Student: The target is a Treponema transcriptional regulator containing an XRE-family helix-turn-helix domain: MEETMGDRIARLMKAKNLSQKEFAQAIESTEASVSRYLSNAREPGAKVLVKIANVLGVTVDEIVGKEDESDFSAEFPRIKLLLARNSKIITNEQKKEIINALLTDSTEDSGETF

The starting binder is an antibody Fv: VH: QVQLQQSGPRLVRPSQTLSLTCAISGDSVSNSKVLWSWIRQSPSRGLEWLGRTYWNKKWINDYAVSVKSRITVNPDTSRNQFTLQLNSVTPEDTALYYCARTTSSPGAFDIWGQGTLVTVSS VL: QSALTQPASVSGSPGQSITISCTGTSSEMGNDESVSWYQQHPDKAPKVLLYEVSKRASGVSSRFSGSKSGNTASLTISGLQAEDQADYHCSSEGTKDPAVFGGGTKLTVL

Co-folded model of the target and the binder:
């Protein structure tokens, strides 16, 4: 089994000499929540992931890693095909939710539709 | 669609062991992105989280401080289910028992079993 | 036992907005992602309404919204309807237990 997200965060904290208490304060969270991130009992949400990445000096992608199938270049064609095949079934509300999810923490509005 | 189906006896005598089973359909008990919990509800205490099991390189259990000495939650991968055992029950353990799933990403109890009312009485 | 504090009951008329509060300690409420809300009709299992303070679960009406300020989270129901009459529970991460619940709030629609 490859390194988990919790393992990556723990390794990066150690490289920065951050205790769980210090890390919790830096990401504006609690020691209990940090312990649960490190054990994979809880995944950080998008906003907390950005704070973790900033504190650890890495990108969000470096934290998420391959095991979440984060190689989006391989997944993008499959997602495009799925959306195209189901375009008549996907509601306008579902399209909006998908677009909004893609734009979370984005500084740019893509604006394009399928 | 994920569903949780509970089973087990509804009457247990004091000092015995309460045993409940939660069968999972539409998901795997070994899914590493979810956690499997037991929660109970009584008029005097409301909703009360009891414990959980989940897979992270090995099976991990966490138990509520209030029942830690008496509780066991076990996964069963061959039957795709998980169980609750609560030892040495008293009438104060009378409650409506639920199994529930938590996805680690939203961190909420998103799927619940139907509930099992367990009465502890002589 | 570190229960989160909710009012025992609230009431409102159809069409009004109501708010249910959920207060805990800084160790229970210091994480912006830990609060969830559940609706429970009589004789039914709880159903998740909101997670991560303000995010709606799939299929939940936009009439339900959530917020948090300091150690108090709030569930707001706008455009109150008769079917909203139910018990409402909040939950958050605890210091020792990974989940703790509030005592529940009975909402009556008059």
């Amino acid at each position: 089994m490859e390194e988990t997200m919790g393992d990556r965060i723990a390794r990066l904290m150690k490289a920065k000499n951050l205790s769980q208490k210090e890390f919790a304060q830096a990401i504006e969270s609690t020691e209990a929540s940090v312990s649960r991130y490190l054990s994979n009992a809880r995944e950080p949400g998008a906003k907390v992931l950005v704070k973790i990445a900033n504190v650890l000096g890495v990108t969000v992608d470096e934290i998420v890693g391959k095991e979440d199938e984060s190689d989006f270049s391989a997944e993008f064609p499959r997602i495009k095909l799925l959306l195209a095949r189901n375009s008549k079934i996907i509601t306008n509300e579902q399209k909006k939710e998908i677009i909004n999810a893609l734009l979370t923490d984005s500084t740019e509005d893509s604006g394009e539709t399928f | 669609q994920v569903q949780l189906q509970q089973s087990g006896p509804r009457l247990v005598r004091p000092s015995q062991t309460l045993s409940l089973t939660c069968a999972i359909s539409g998901d795997s008990v070994s899914n590493s992105k979810v956690l499997w919990s037991w929660i109970r509800q009584s008029p005097s205490r409301g909703l009360e989280w009891l414990g959980r099991t989940y897979w992270n390189k090995k099976w991990i259990n966490d138990y509520a401080v209030s029942v830690k000495s008496r509780i066991t939650v076990n996964p069963d991968t061959s039957r795709n289910q998980f169980t609750l055992q609560l030892n040495s029950v008293t009438p104060e353990d009378t409650a409506l028992y639920y199994c529930a799933r938590t996805t680690s990403s939203p961190g909420a109890f998103d799927i619940w079993g139907q509930g099992t009312l367990v009465t502890v009485s002589s | 036992q570190s229960a989160l504090t909710q009012p025992a009951s609230v009431s409102g008329s159809p069409g009004q907005s109501i708010t249910i509060s959920c207060t805990g300690t800084s160790s229970e409420m210091g994480n912006d992602e830990s609060v969830s809300w559940y609706q429970q009709h009589p004789d039914k299992a709880p159903k998740v309404l909101l997670y991560e303070v303000s995010k709606r679960a799939s299929g939940v009406s936009s009439r339900f919204s959530g917020s948090k300020s300091g150690n108090t989270a709030s569930l707001t129901i706008s455009g109150l309807q008769a079917e909203d009459q139910a018990d409402y529970h909040c939950s958050s991460e605890g210091t020792k237990d990974p989940a703790v619940f509030g005592g529940g709030t009975k909402l009556t629609v008059l």

How does it sit?

Tutor: All structures and outcomes here come from computation, not measurement. Numbering is sequential along each chain; binder residues carry VH or VL, and the rest are the target's. VH covers the stretch from Ser39 to Glu43, mostly loop, and reaches Asp7. VL meets the helix bearing Ser33 and Arg36, along with Arg42, Gly45 and Val48.

Student: The first round is VH N56Y, in CDR-H2. The asparagine hydrogen-bonds to Asn40 and the Ser39 backbone. Would this variant be preferred over the start?

Tutor: No, the start is predicted to bind better and remains the incumbent. The variant cannot be placed reliably, but a bulky ring probably cannot reproduce those short polar links.

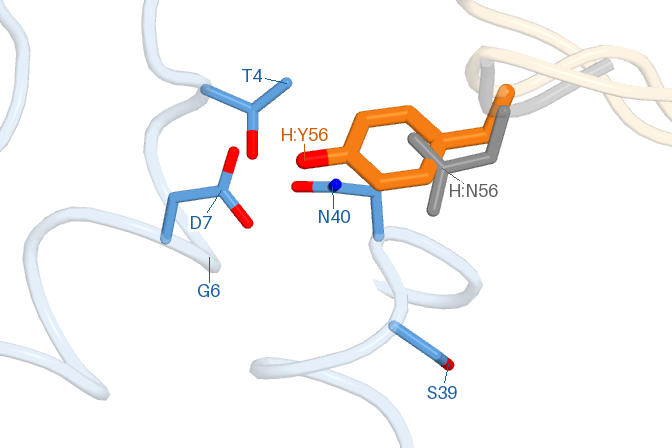
VH N56Y laid onto the earlier pose near Ser39 and Asn40, with the old side chain gray, the new one orange and target residues blue. These views use one predicted model apiece and draw its polar contacts as dashes; some don't hold up in repeat predictions, and the text doesn't count them.

Student: Nearby, VH Tyr54 rests against Ala41. Does VH Y54A give better affinity?

Tutor: No, predicted affinity is poorer. No dependable pose emerges; presumably a methyl group covers Ala41 less well than a ring.

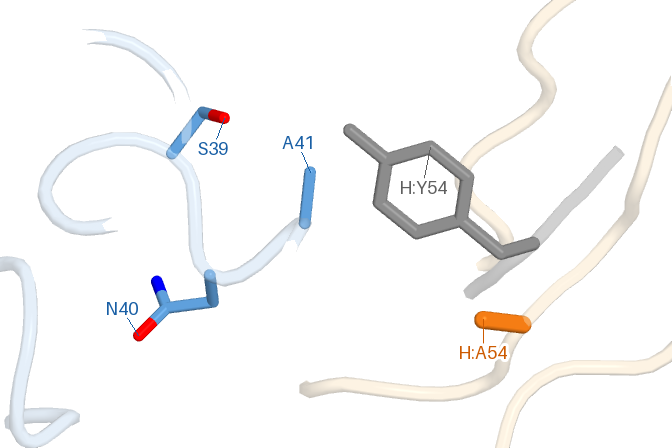
VH Y54A beside target Ser39, Asn40 and Ala41.

Student: In CDR-L3, VL Asp97 hydrogen-bonds to Arg36 through its backbone. Is VL D97S enhancing, neutral or detrimental?

Tutor: Enhancing, by prediction, so it becomes the incumbent. The serine only grazes Arg36. Elsewhere, the VH Pro106 backbone bonds to Arg42 and VL Thr95 meets Thr30, while VL Asn31, VL Glu93 and VL Pro98 lose contacts. The benefit may come from the loops resettling.

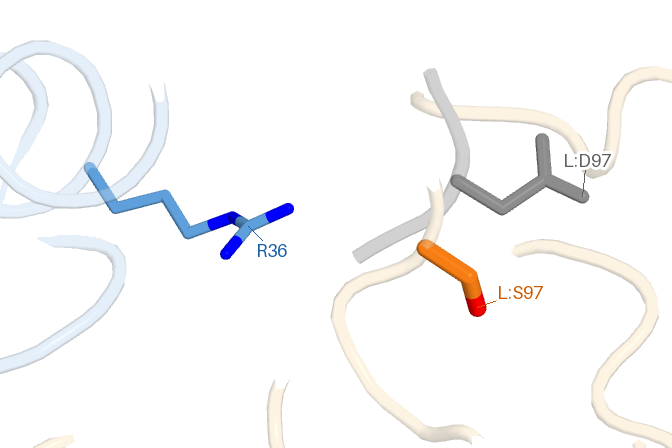
VL D97S beside target Arg36.

Student: VL Gly94 also bonds to Arg36 through its backbone. Does VL G94L retain less affinity?

Tutor: No, computed affinity is about the same, and the incumbent stays. That bond survives, though the pose shifts, VH Pro106 loses its Arg42 bond and VL Glu33 leaves Gly45. The contacts don't explain why this costs so little.

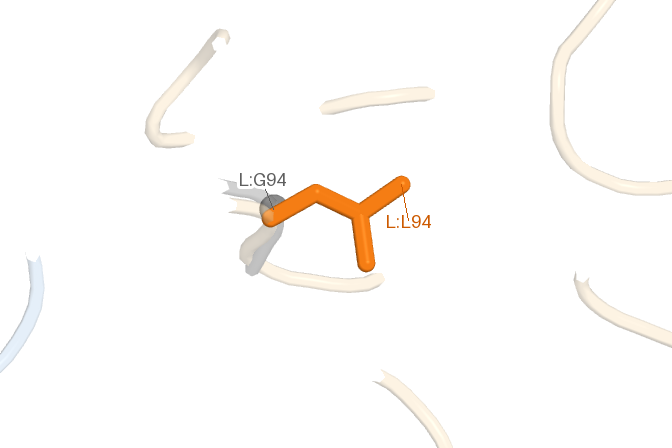
VL G94L, with no target residue close enough to draw.

Student: VH Lys57, in CDR-H2, forms a salt bridge with Asp7. Is VH K57Y a gain-of-affinity mutation?

Tutor: No, it sharply reduces predicted affinity and leaves the pose uncertain. Neutral tyrosine likely cannot replace the positive charge facing Asp7.

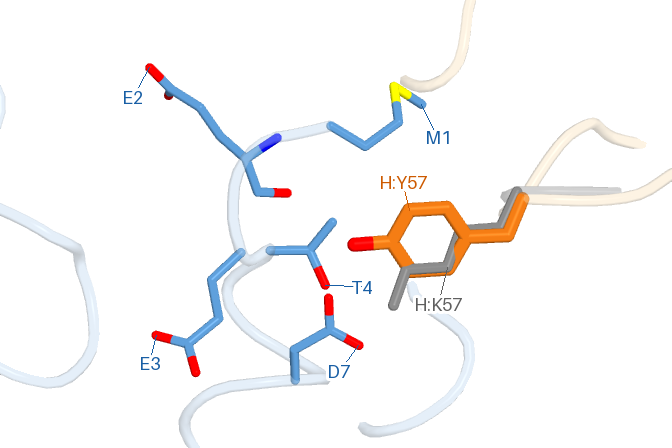
VH K57Y laid onto the earlier pose near target Met1, Thr4 and Asp7.

Student: In CDR-L1, VL Glu33 lies against Gly45 and hydrogen-bonds to its backbone. Would VL E33W be preferred over the incumbent?

Tutor: No, the incumbent is expected to bind far better. The variant has no trustworthy placement. A carboxylate can accept a backbone hydrogen bond, whereas tryptophan cannot and may also crowd the site.

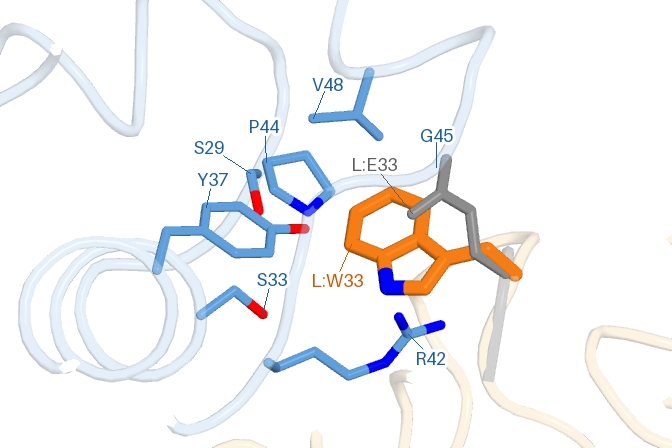
VL E33W laid onto the earlier pose near target Tyr37, Arg42, Gly45 and Val48.

Student: In the incumbent, VH Tyr54 hydrogen-bonds to Ser39 besides covering Ala41. Does VH Y54N improve affinity?

Tutor: No, modelled affinity is far poorer, with no clear binding mode. Alanine and asparagine both fall short, suggesting that the ring's reach and surface matter, and polarity alone is insufficient.

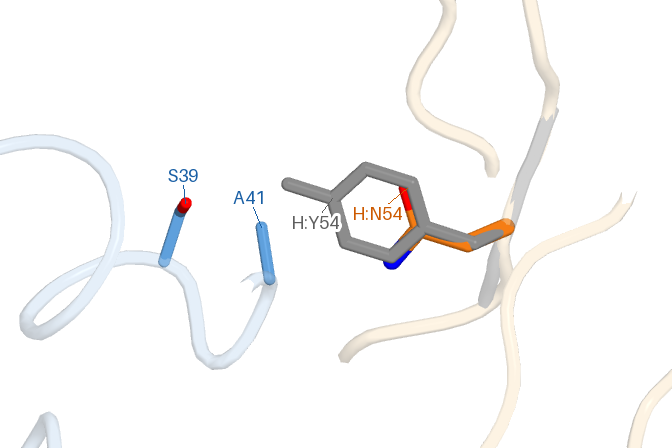
VH Y54N beside target Ser39 and Ala41.

Student: How would you classify VL G94W, at the glycine whose backbone bonds to Arg36?

Tutor: Detrimental to predicted affinity. The bond persists, and new contacts include a salt bridge from VH Lys33 to Glu43, but VL Thr95 leaves Thr30. The contacts give no clear cause; perhaps the loop accommodates leucine more easily than tryptophan.

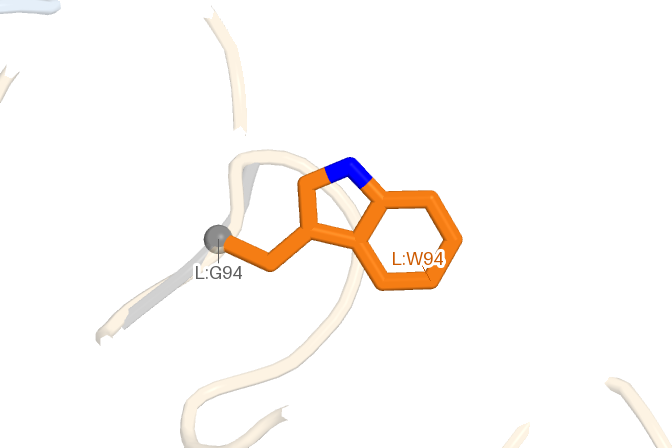
VL G94W, with the old binder laid onto the new pose and no target residue close enough to draw.

Student: In CDR-H3, VH Ser105 sits against Glu43. Does VH S105Y retain less affinity than the incumbent?

Tutor: No, it is predicted to hold more, and is carried forward. Tyrosine keeps the Glu43 contact and extends to Gly45. Glycine leaves the backbone exposed, which plausibly suits a flat ring.

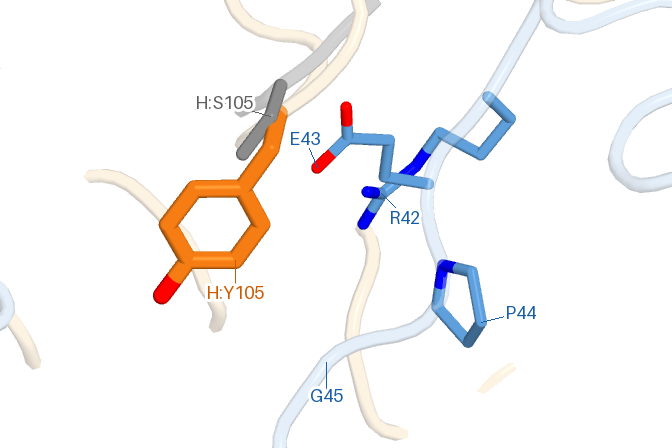
VH S105Y beside target Glu43, Pro44 and Gly45.

Student: VL Glu93, in CDR-L3, nestles against Arg36 and Arg42, forming salt bridges with both. Is VL E93Q a gain-of-affinity mutation?

Tutor: No, computed affinity drops steeply, and the pose is unresolved. Glutamine has nearly the same shape, which points to the negative charge as what these arginines need.

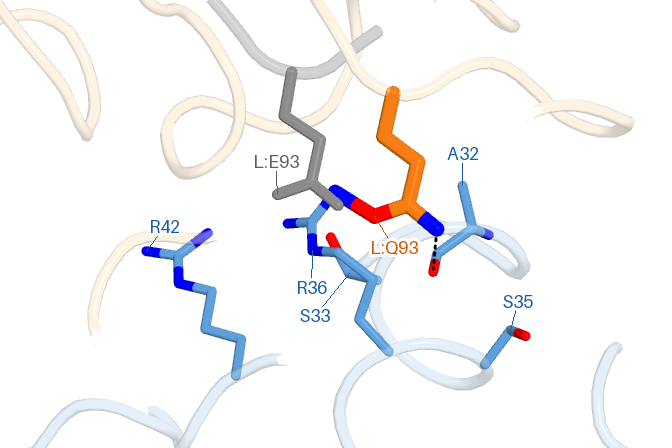
VL E93Q near target Ser33, Arg36 and Arg42.

Student: VL Ser97 only brushes Arg36. Would VL S97E be preferred for engaging the target?

Tutor: No, the incumbent is modelled to bind better. The backbone bond to Arg36 returns and VL Asn31 gains contacts, but VL Glu93 loses its packing against both arginines and VL Thr95 leaves Thr30. Both acids trail serine here, so negative charge may unsettle this loop despite the nearby arginine.

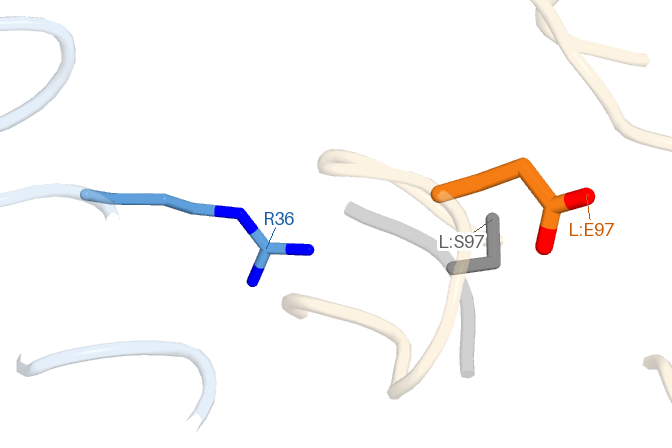
VL S97E beside target Arg36.

Student: VH Ser104, in CDR-H3, uses its backbone to bond with Arg42 and the Glu43 backbone. Does VH S104N give better affinity?

Tutor: Yes, predicted affinity is better, making this the incumbent. Asparagine keeps those bonds, presses against both residues and hydrogen-bonds to the side chain and backbone of Asn40. Asn40 also gains a bond from the VH Ser32 backbone while losing one from VH Asn56. The amide seems to reach polar partners that serine cannot.

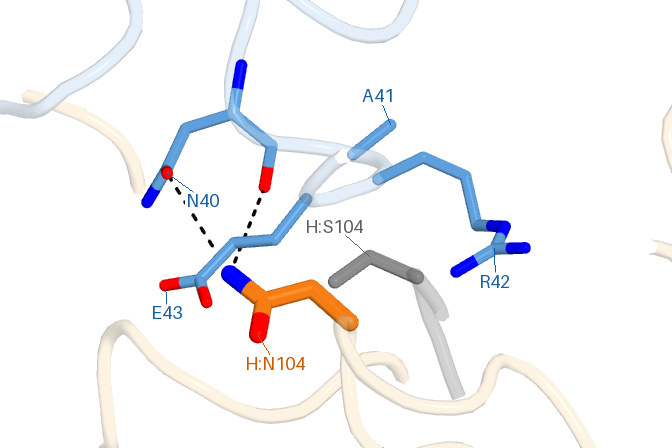
VH S104N beside target Asn40, Arg42 and Glu43.

Student: VL Glu33 now touches Val48 and still bonds to the Gly45 backbone. Is VL E33Q enhancing, neutral or detrimental?

Tutor: Strongly detrimental in the prediction. The pose shifts, and glutamine makes only glancing contact with Arg42. Together with the tryptophan result, this suggests the site needs the carboxylate, a stronger hydrogen-bond acceptor than an amide.

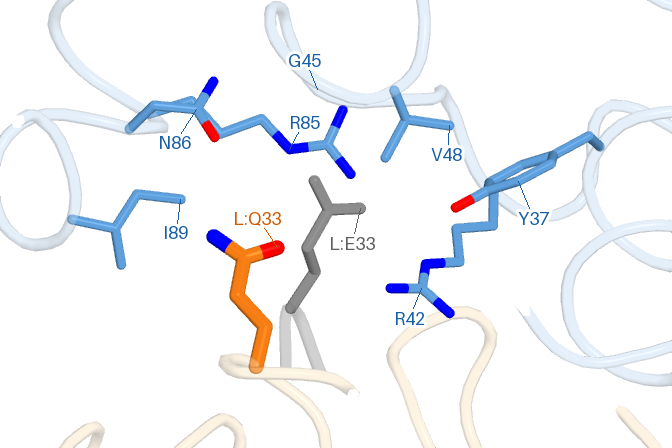
VL E33Q with target Tyr37, Arg42, Gly45 and Val48.

Student: VH Asn104 bonds to Asn40 through its side chain, and to Arg42 and Glu43 through its backbone. Does VH N104L retain less affinity?

Tutor: Yes, it is expected to retain less. Leucine keeps the backbone bonds and lies along Asn40 through Glu43, but the hydrogen bonds to Asn40 vanish, as does the one from VH Tyr54 to Ser39. Similar size apparently cannot replace the amide.

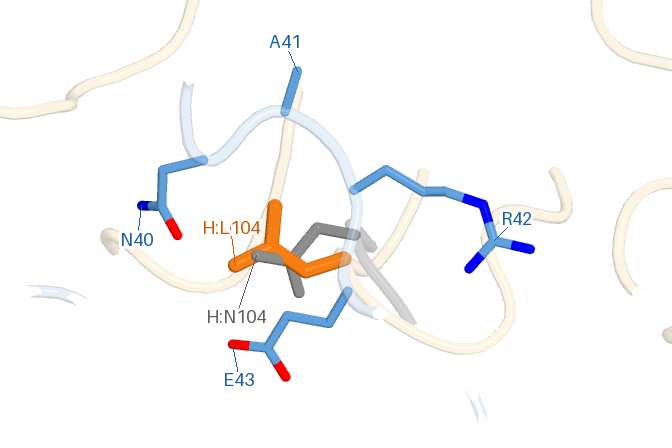
VH N104L beside target Asn40, Ala41, Arg42 and Glu43.

Student: VH N104Y replaces that same Asn40-binding amide with a phenol. Does it gain affinity?

Tutor: No, predicted affinity falls greatly. With no convincing pose the cause is uncertain, though the ring may be too large to fit against this loop.

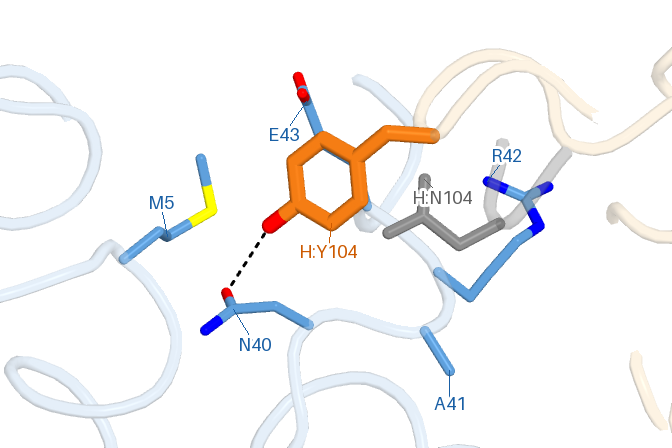
VH N104Y near target Met5, Asn40, Arg42 and Glu43.

Student: VH N104I puts a branched hydrocarbon in place of the amide facing Asn40. Would it be preferred over the incumbent?

Tutor: No, the incumbent is predicted to bind far better. Isoleucine keeps the backbone bonds and touches Ala41 through Glu43, but misses Asn40, and new VL contacts do not compensate. Branching next to the backbone may explain why it fits less well than leucine.

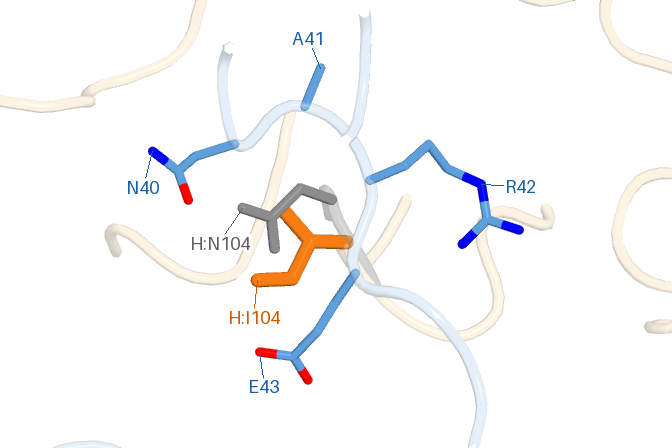
VH N104I beside target Asn40, Ala41, Arg42 and Glu43.

Student: Which design is best overall?

Tutor: The one combining VL D97S, VH S105Y and VH S104N. It is predicted to bind far better than the start, with moderate confidence in its modelled interface: VH: QVQLQQSGPRLVRPSQTLSLTCAISGDSVSNSKVLWSWIRQSPSRGLEWLGRTYWNKKWINDYAVSVKSRITVNPDTSRNQFTLQLNSVTPEDTALYYCARTTNYPGAFDIWGQGTLVTVSS VL: QSALTQPASVSGSPGQSITISCTGTSSEMGNDESVSWYQQHPDKAPKVLLYEVSKRASGVSSRFSGSKSGNTASLTISGLQAEDQADYHCSSEGTKSPAVFGGGTKLTVL

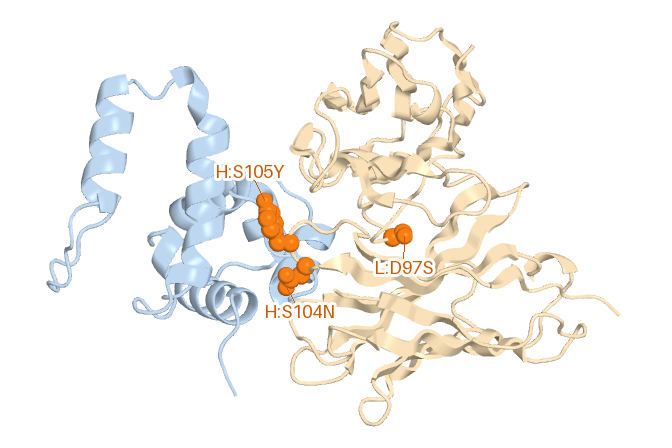
The whole final complex, with the target pale blue, the binder pale orange and side chains that differ from the start as orange spheres.

Student: What does this target want from a binder?

Tutor: The predictions favor well-placed charges: VL Glu93 against Arg36 and Arg42, VL Glu33 at the Gly45 backbone, and VH Lys57 opposite Asp7. From Ser39 to Gly45, they favor compact amides at VH 56 and VH 104, and tyrosine rings at VH 54 and VH 105. Serine suits VL 97, and glycine suffices at VL 94. They disfavor neutralizing those charges, shrinking VH Tyr54, trading either amide for a hydrophobic or aromatic group, and placing an acid at VL 97 or tryptophan at VL 94.